Minibinder design against a PaaI family thioesterase

A lone phenylalanine on a strand of the target marked the middle of this site, with a short helical stretch on one side and an arginine- and histidine-bearing loop nearby. The target was a PaaI family thioesterase from Alphaproteobacteria, and the binder a three-helix protein of 69 residues. All structures and binding effects here came from computational prediction, and none was measured.

Target sequence: MADASQAVAPEAHEVNPRAHARSAVADTLGLTFTHLSRDRVSAELPARAELANRKNILSGGVLMALADILGGTAASANLPPGAGTTTIESKTNFFAPVELGDTVFAECTPLHRGRTTMVWQTRITRRDGKLVAMVTQTQLVMAVQTQPS

Starting binder: MTPEEEARELIELMRRAMKEEEFYLLFLAAEVTQIKIDKGEFDDLPEELKEEIEELLEKVEEIEEELAQ

Folding the sequences together gives this model.
Amino acid sequence: MADASQAVAPEAHEVNPRAHARSAVADTLGLTFTHLSRDRVSAELPARAELANRKNILSGGVLMALADILGGTAASANLPPGAGTTTIESKTNFFAPVELGDTVFAECTPLHRGRTTMVWQTRITRRDGKLVAMVTQTQLVMAVQTQPS
Amino acid sequence: MTPEEEARELIELMRRAMKEEEFYLLFLAAEVTQIKIDKGEFDDLPEELKEEIEELLEKVEEIEEELAQ
Repeated sequence: MADASQAVAPEAHEVNPRAHARSAVADTLGLTFTHLSRDRVSAELPARAELANRKNILSGGVLMALADILGGTAASANLPPGAGTTTIESKTNFFAPVELGDTVFAECTPLHRGRTTMVWQTRITRRDGKLVAMVTQTQLVMAVQTQPS
Repeated sequence: MTPEEEARELIELMRRAMKEEEFYLLFLAAEVTQIKIDKGEFDDLPEELKEEIEELLEKVEEIEEELAQ
């Protein structure tokens, strides 16, 4: 049954004035970008309790979302003017857990930057340097739209 | 990469994103720039780069205010 305290959710721009220019998911996860260039996008993410799975370990889904945000950002930084992008494939390998209270560090670098597709690889490590996950993503480069209307 | 090289990359990204109206990238680049300033990573930059960064961040603020209306 609906919780009486659940008001109708406001539009994203009403809660986050930068919603038109920022990812609400990135804000919700609490990640901080630490490097931004066409060749490398880096971020860090504290392993907060709200992001834990039932074993009190940082959720694997959160790691996937972190990598998706970085790959999307990296692809966006490499688009032709007016072009769009969408992720069409993403694969994650998980190698080690992240305990709550740790921090993960993600670094996204290009494997392929073509006219119609890009492939990005994100390495995710924890504070002690251990590789936690590796993500490879393919983005489609969508043609420039010049139509009026 | 040196702080100077990193600053020049961020400046270039902000200028391109501003010209192309790529606002997601613009605001993100500005945020990363401000974080590095706050951490002191840009304290030793040549003065002309510091001035250029300050000018760009002011322009980004103006754009953000316009978009919020």

At the start, the binder's second helix laid Tyr24, Leu25, Leu28 and Val32 across target Phe33, Leu36, Thr73, Ser76 and Ala77. Its first helix ran past target His35 to Ser37, and its third reached target Arg18 and His20. Each mutant was made from the working design, the best so far, and compared with it.

Mutant 1. Ile35Tyr was predicted to improve binding and became the working design. The isoleucine, on the second helix, had only grazed target Thr32 and Phe33. The tyrosine lay against target Thr32 and Thr34 and hydrogen-bonded to Glu44. Its longer reach and broad ring probably covered the strand better, outweighing a lost hydrogen bond between binder Glu6 and target His35.

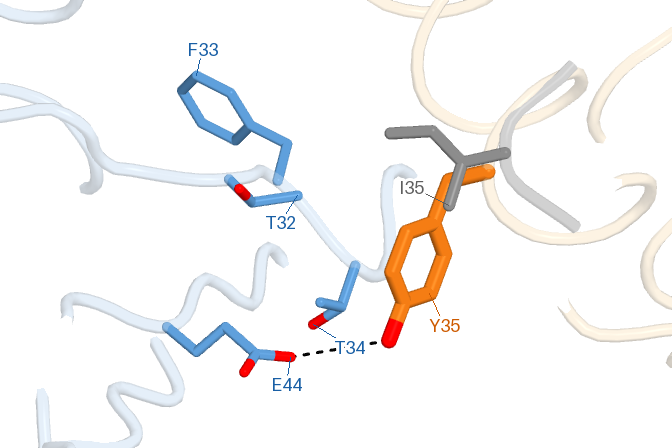
Ile35Tyr near target Thr32, Phe33, Thr34 and Glu44, with the old side chain gray, the new one orange and target residues blue. The close-ups each come from a single predicted structure, whose polar contacts are dashed; the discussion ignores those that don't recur across predictions.

Mutant 2. Judged against the working design, Glu6Lys + Phe27Tyr + Glu31Leu greatly diminished predicted binding and was set aside. Binder Phe27 had rested against target Arg18, while Glu6 brushed target His35 and Glu31 brushed Arg18 and Phe33. The mutant could not be placed reliably. Removing two acids beside an arginine-rich site may have hurt, but no edit was tested alone.

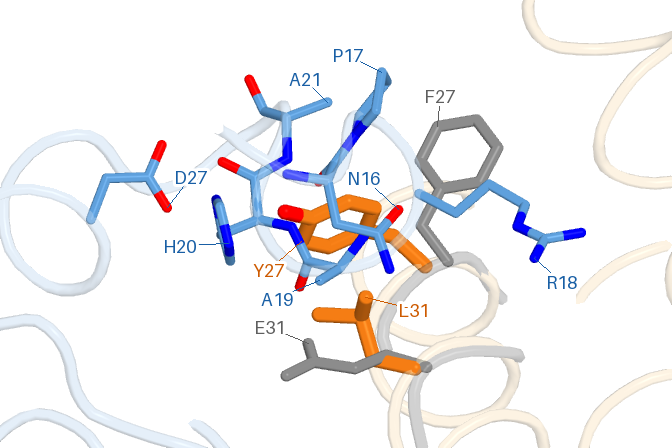
Phe27Tyr and Glu31Leu, laid onto the earlier pose, near target Asn16 to Ala21 and Asp27.

Mutant 3. Met1Glu + Glu20Asn was expected to improve binding, and both edits were carried forward. Their own contacts hardly explained why: binder position 1 still skimmed target His35, and position 20 still sat against Pro81. Elsewhere, binder Glu6 gained a salt bridge to target Arg40 and binder Tyr24 a backbone hydrogen bond with target His20, although binder Glu9 came near the like-charged target Asp39.

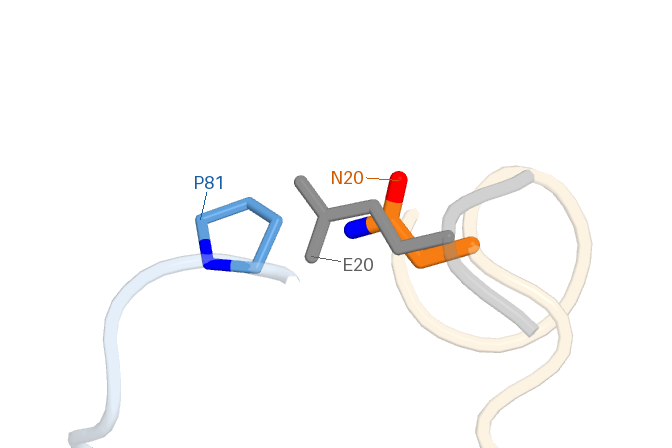
Glu20Asn beside target Pro81.

Mutant 4. The computed outcome for Tyr24Thr + Leu25Tyr was strongly negative, with no dependable placement. Binder Tyr24 had lain against target Arg22 and Thr73, hydrogen-bonding to the latter, and Leu25 had covered target Ser76 and Ala77. Threonine probably could not span the first gap, and tyrosine may have crowded the second, but their effects were not separated.

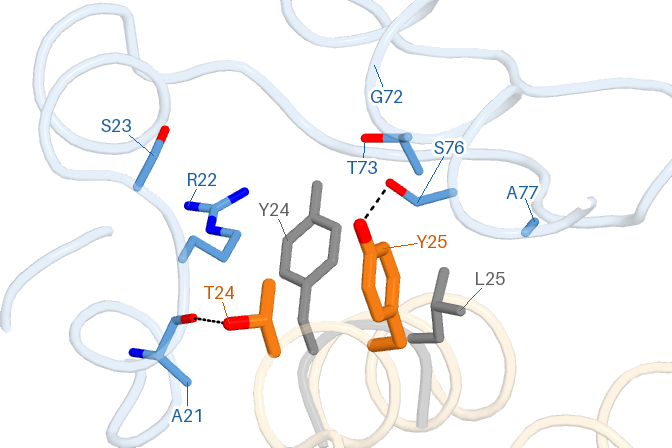
Tyr24Thr and Leu25Tyr near target Ala21, Arg22, Thr73, Ser76 and Ala77.

Mutant 5. The Glu64Ala variant was dropped, being predicted to bind far worse. The glutamate, on the third helix, had formed a salt bridge with target Arg18, whereas alanine kept no lasting contact. Binder Tyr24 also lost its backbone bond to target His20, and a new bond from binder Arg16 to the target Ala77 backbone did not compensate. The salt bridge apparently helped secure the target's loop.

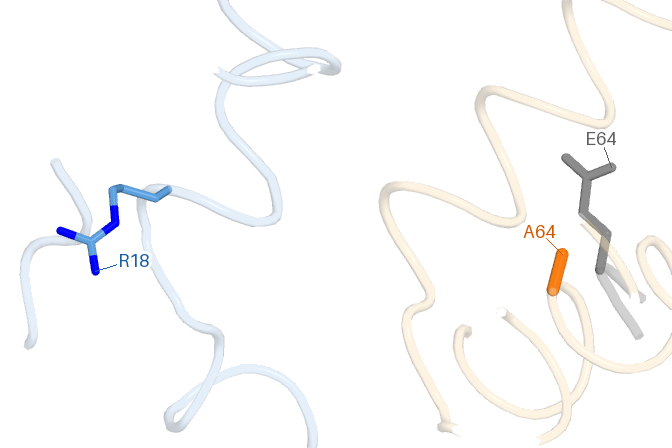
Glu64Ala beside target Arg18.

Mutant 6. For Val32Asp, the predicted binding was much weaker. The valine had nestled against target Phe33, His35 and Leu36 from the middle of the second helix, and with aspartate no trustworthy complex emerged. Burying a carboxylate against this largely nonpolar patch would cost its hydration with little in return, the likely reason for the loss.

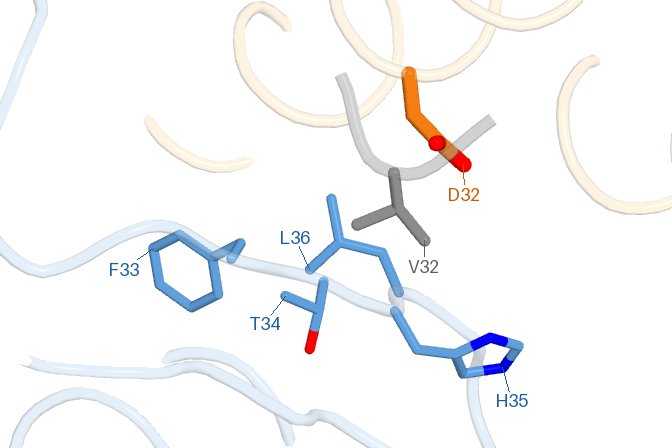
Val32Asp against target Phe33, Thr34, His35 and Leu36.

Mutant 7. Compared with the working design, Leu25Phe + Ala29Thr + Tyr35His sharply reduced predicted binding. Binder Phe25 added target Leu36 to the leucine's contacts, Thr29 stayed marginal, and His35 kept target Thr34 but lost Thr32. Binder Leu13 left target Leu36 and binder Tyr24 lost its hydrogen bond to Thr73, though binder Glu9 gained a salt bridge to target Arg38. The bulkier residue at 25 may have displaced its neighbours, but the smaller ring at 35 was also suspect.

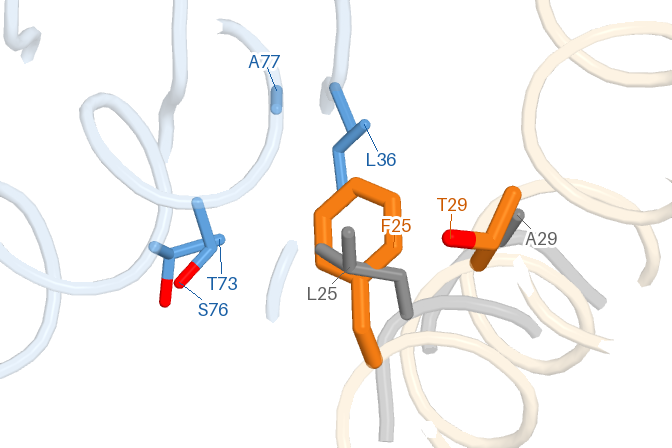
Leu25Phe and Ala29Thr near target Leu36, Thr73, Ser76 and Ala77.

Mutant 8. Phe27Leu was expected to weaken binding and was not kept. Both side chains touched target Ala21, but the mutant lost the bond from binder Tyr24 to target His20 and the salt bridge from binder Glu64 to target Arg18. The ring therefore seemed to support the surrounding contacts with this loop in a way leucine could not.

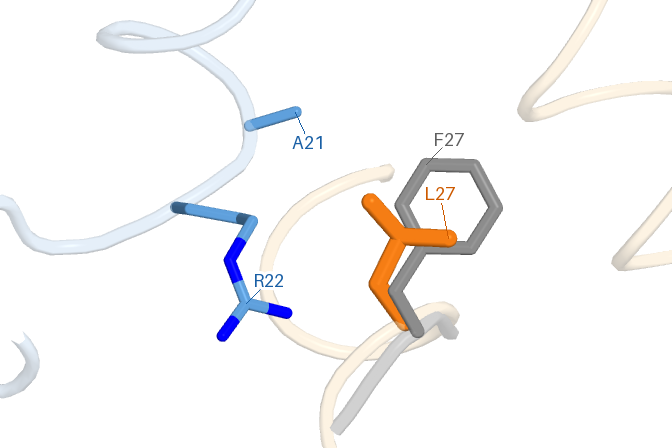
Phe27Leu near target Ala21 and Arg22.

Mutant 9. Arg16Val + Tyr24Phe gave a strongly negative computed outcome and no credible bound arrangement. Binder Arg16 had only skirted target Ser76, Ala77 and Leu79. Phenylalanine kept the ring at binder position 24 but lacked a hydroxyl to bond with target Thr73. That was a plausible cause, although valine, which suits helices poorly, could also have contributed.

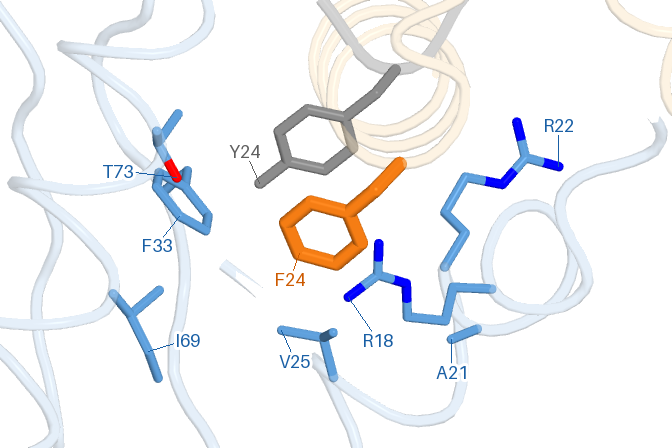
Tyr24Phe among target Ala21, Arg22, Phe33, Ile69 and Thr73.

Mutant 10. The Glu6Val + Leu10Arg + Leu25Gln variant was predicted to bind far worse, and its position on the target was unresolved. Binder Glu6 had touched target His35 and paired with Arg40, Leu10 had grazed Leu36, and Leu25 had covered Ser76 and Ala77. The edits removed that acid and put polar groups at two nonpolar positions, and any of them might have been responsible.

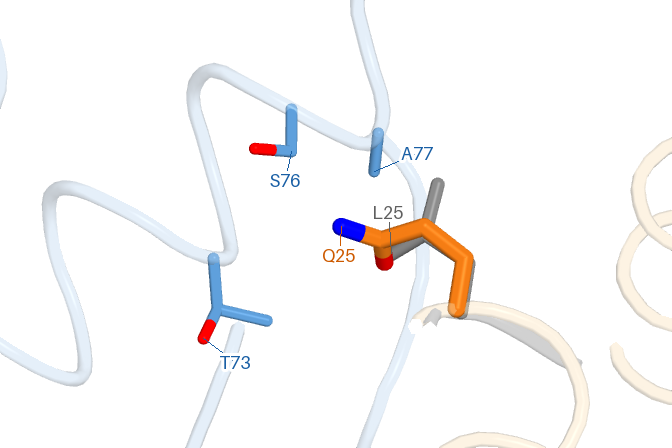
Leu25Gln, laid onto the earlier pose, near target Thr73, Ser76 and Ala77.

Mutant 11. For Leu10His + Tyr35Trp, the prediction was much weaker binding. Binder His10 engaged target His35 and Leu36, bonding to the latter's backbone, and Trp35 kept the tyrosine's contacts with Thr32 and Thr34. Binder Glu1 and Arg16 also gained polar partners. However, binder Tyr24 lost its backbone bond to target His20 and its packing against Thr73, and binder Lys36 its bond to the target Thr34 backbone. Gains at the rim apparently came at the centre's expense.

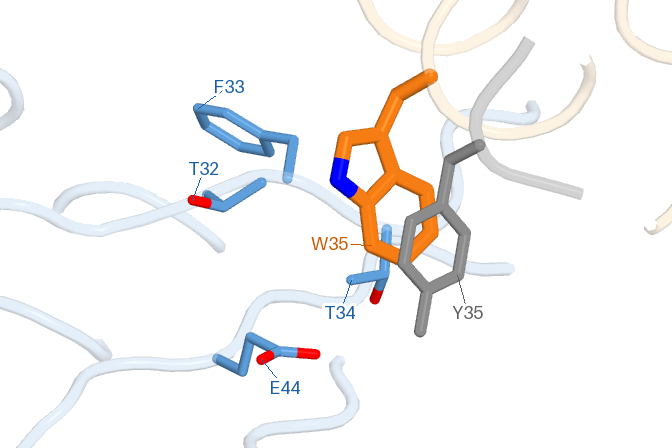
Tyr35Trp near target Thr32, Phe33, Thr34 and Glu44.

Mutant 12. Against the working design, Glu31Ser + Tyr35Glu greatly diminished predicted binding. Serine gave up the salt bridge from binder Glu31 to target Arg22, and glutamate at 35 only skimmed target Thr32 and Phe33 where the ring had lain flat against the strand. The binder shifted, bringing Leu13 to target Ala77 but loosening Tyr24 and breaking the salt bridge from Glu6 to target Arg40. Both edits plausibly removed supports.

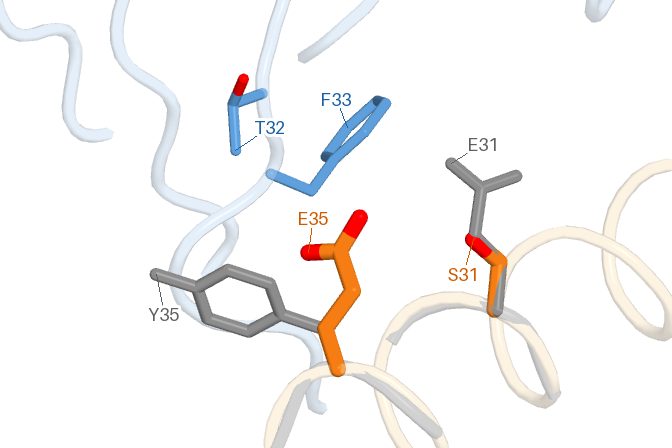
Tyr35Glu and Glu31Ser near target Thr32 and Phe33, with the old binder laid onto the new pose.

Mutant 13. Glu1Asn + Glu9Arg was expected to weaken binding greatly, and the mutant found no settled position. Binder Glu1 had been peripheral, but Glu9 had rested on target Ser37 and hydrogen-bonded to the Arg38 backbone. Arginine might have relieved repulsion from target Asp39, yet it also brought positive charge toward Arg38 and Arg40, which may have mattered more.

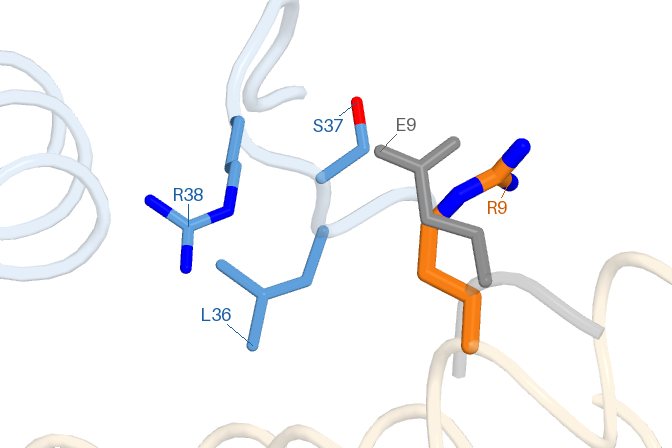
Glu9Arg near target Leu36, Ser37 and Arg38.

Mutant 14. The computed outcome for Asn20Tyr + Phe23Tyr + Leu25Ile was positive, and this became the working design. Binder Tyr23 settled against target His20 and Ala21, which the phenylalanine had only brushed. Tyr20 kept the contact with target Pro81, and Ile25 those with Ser76 and Ala77. Fuller coverage of the loop and a ring against proline were both reasonable explanations, but no single edit could be credited.

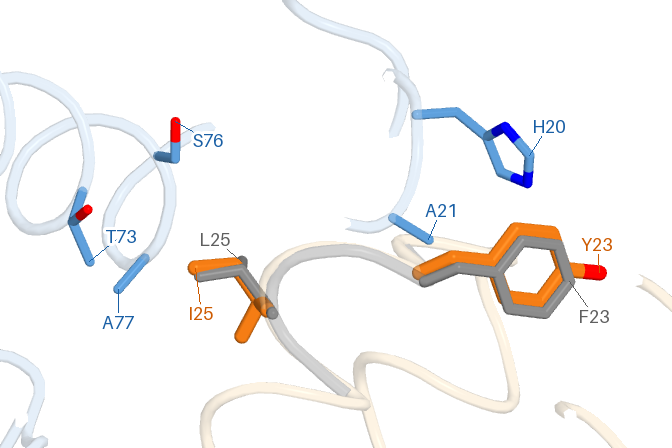
Leu25Ile and Phe23Tyr near target His20, Ala21, Thr73, Ser76 and Ala77.

Mutant 15. The Glu1Asp + Leu13Thr + Arg16Lys variant was predicted to bind worse and was dropped. Binder Asp1 gained a salt bridge to target Arg40, and Glu9 and Leu10 reached target His35. But Thr13 lost the leucine's contact with target Arg38, and Lys16 remained near that positive charge without the arginine's bond to the target Leu79 backbone. Binder Tyr23 also left the loop and Val32 lost target Leu36, suggesting that the shorter side chains seated the helices less well.

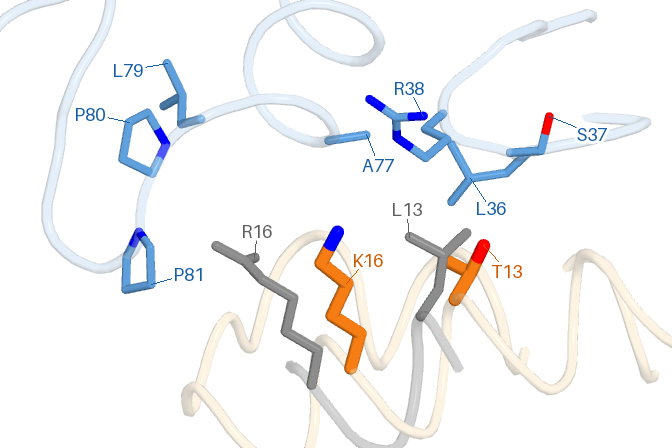
Leu13Thr and Arg16Lys near target Leu36, Arg38, Ala77, Leu79 and Pro81.

Mutant 16. For Leu67Ile, predicted binding was about unchanged, so the working design stood. The leucine, near the end of the third helix, had only just reached target His20, and isoleucine made no persistent contact. Little seemed to depend on that touch.

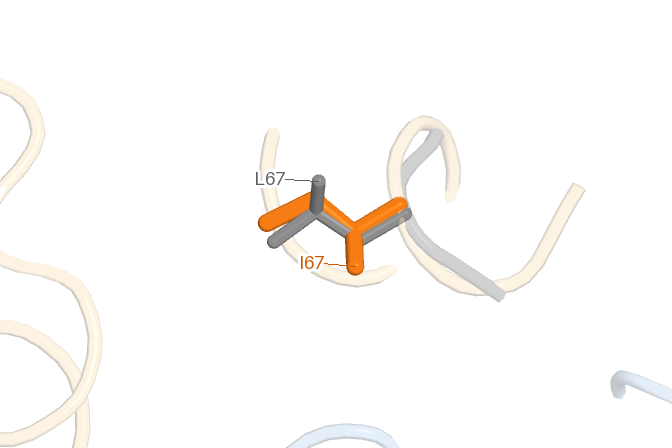
Leu67Ile, with the old binder laid onto the new pose and no target residue close enough to draw.

The best design overall was mutant 14, which differed from the start by Met1Glu + Glu20Tyr + Phe23Tyr + Leu25Ile + Ile35Tyr. It was predicted to bind far better than the starting binder, with a confidently modelled interface.

Final binder: ETPEEEARELIELMRRAMKYEEYYILFLAAEVTQYKIDKGEFDDLPEELKEEIEELLEKVEEIEEELAQ

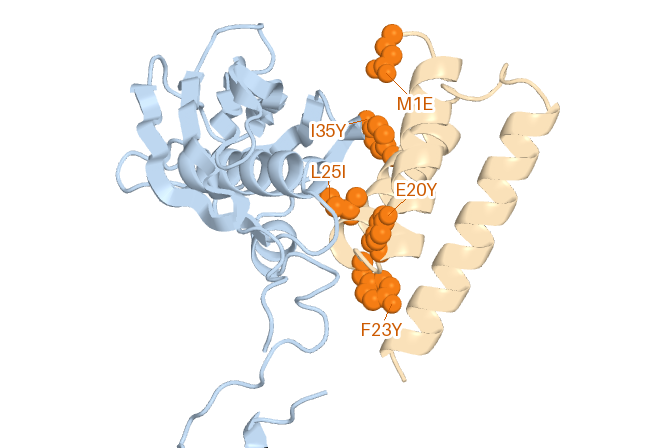
The final complex, with the target pale blue, the binder pale orange and side chains that differ from the start as orange spheres.

The predictions favored a nonpolar centre on the binder's second helix, with Leu28 and Val32 over target Phe33 and Leu36, and leucine or isoleucine at 25 against target Ser76 and Ala77. Around it they favored aromatic rings: binder Tyr35 on target Thr32 and Thr34, Phe27 beside target Ala21, and Tyr24 bonded to target Thr73. The best design also placed binder Tyr23 against target His20 and Ala21, and Tyr20 against Pro81. At the rim, they favored an acid at binder position 64 for target Arg18 and, less certainly, keeping Glu6, Glu9, Leu13, Arg16 and Glu31.

The clearest things to avoid, each shown by a single edit, were an acid at binder position 32, loss of the acid at 64, and leucine in place of the ring at 27. Combined edits also argued against replacing Tyr24 or Tyr35, putting an aromatic or polar residue at 25, and adding positive charge along the first helix. New peripheral contacts were not predicted to pay when established ones were lost.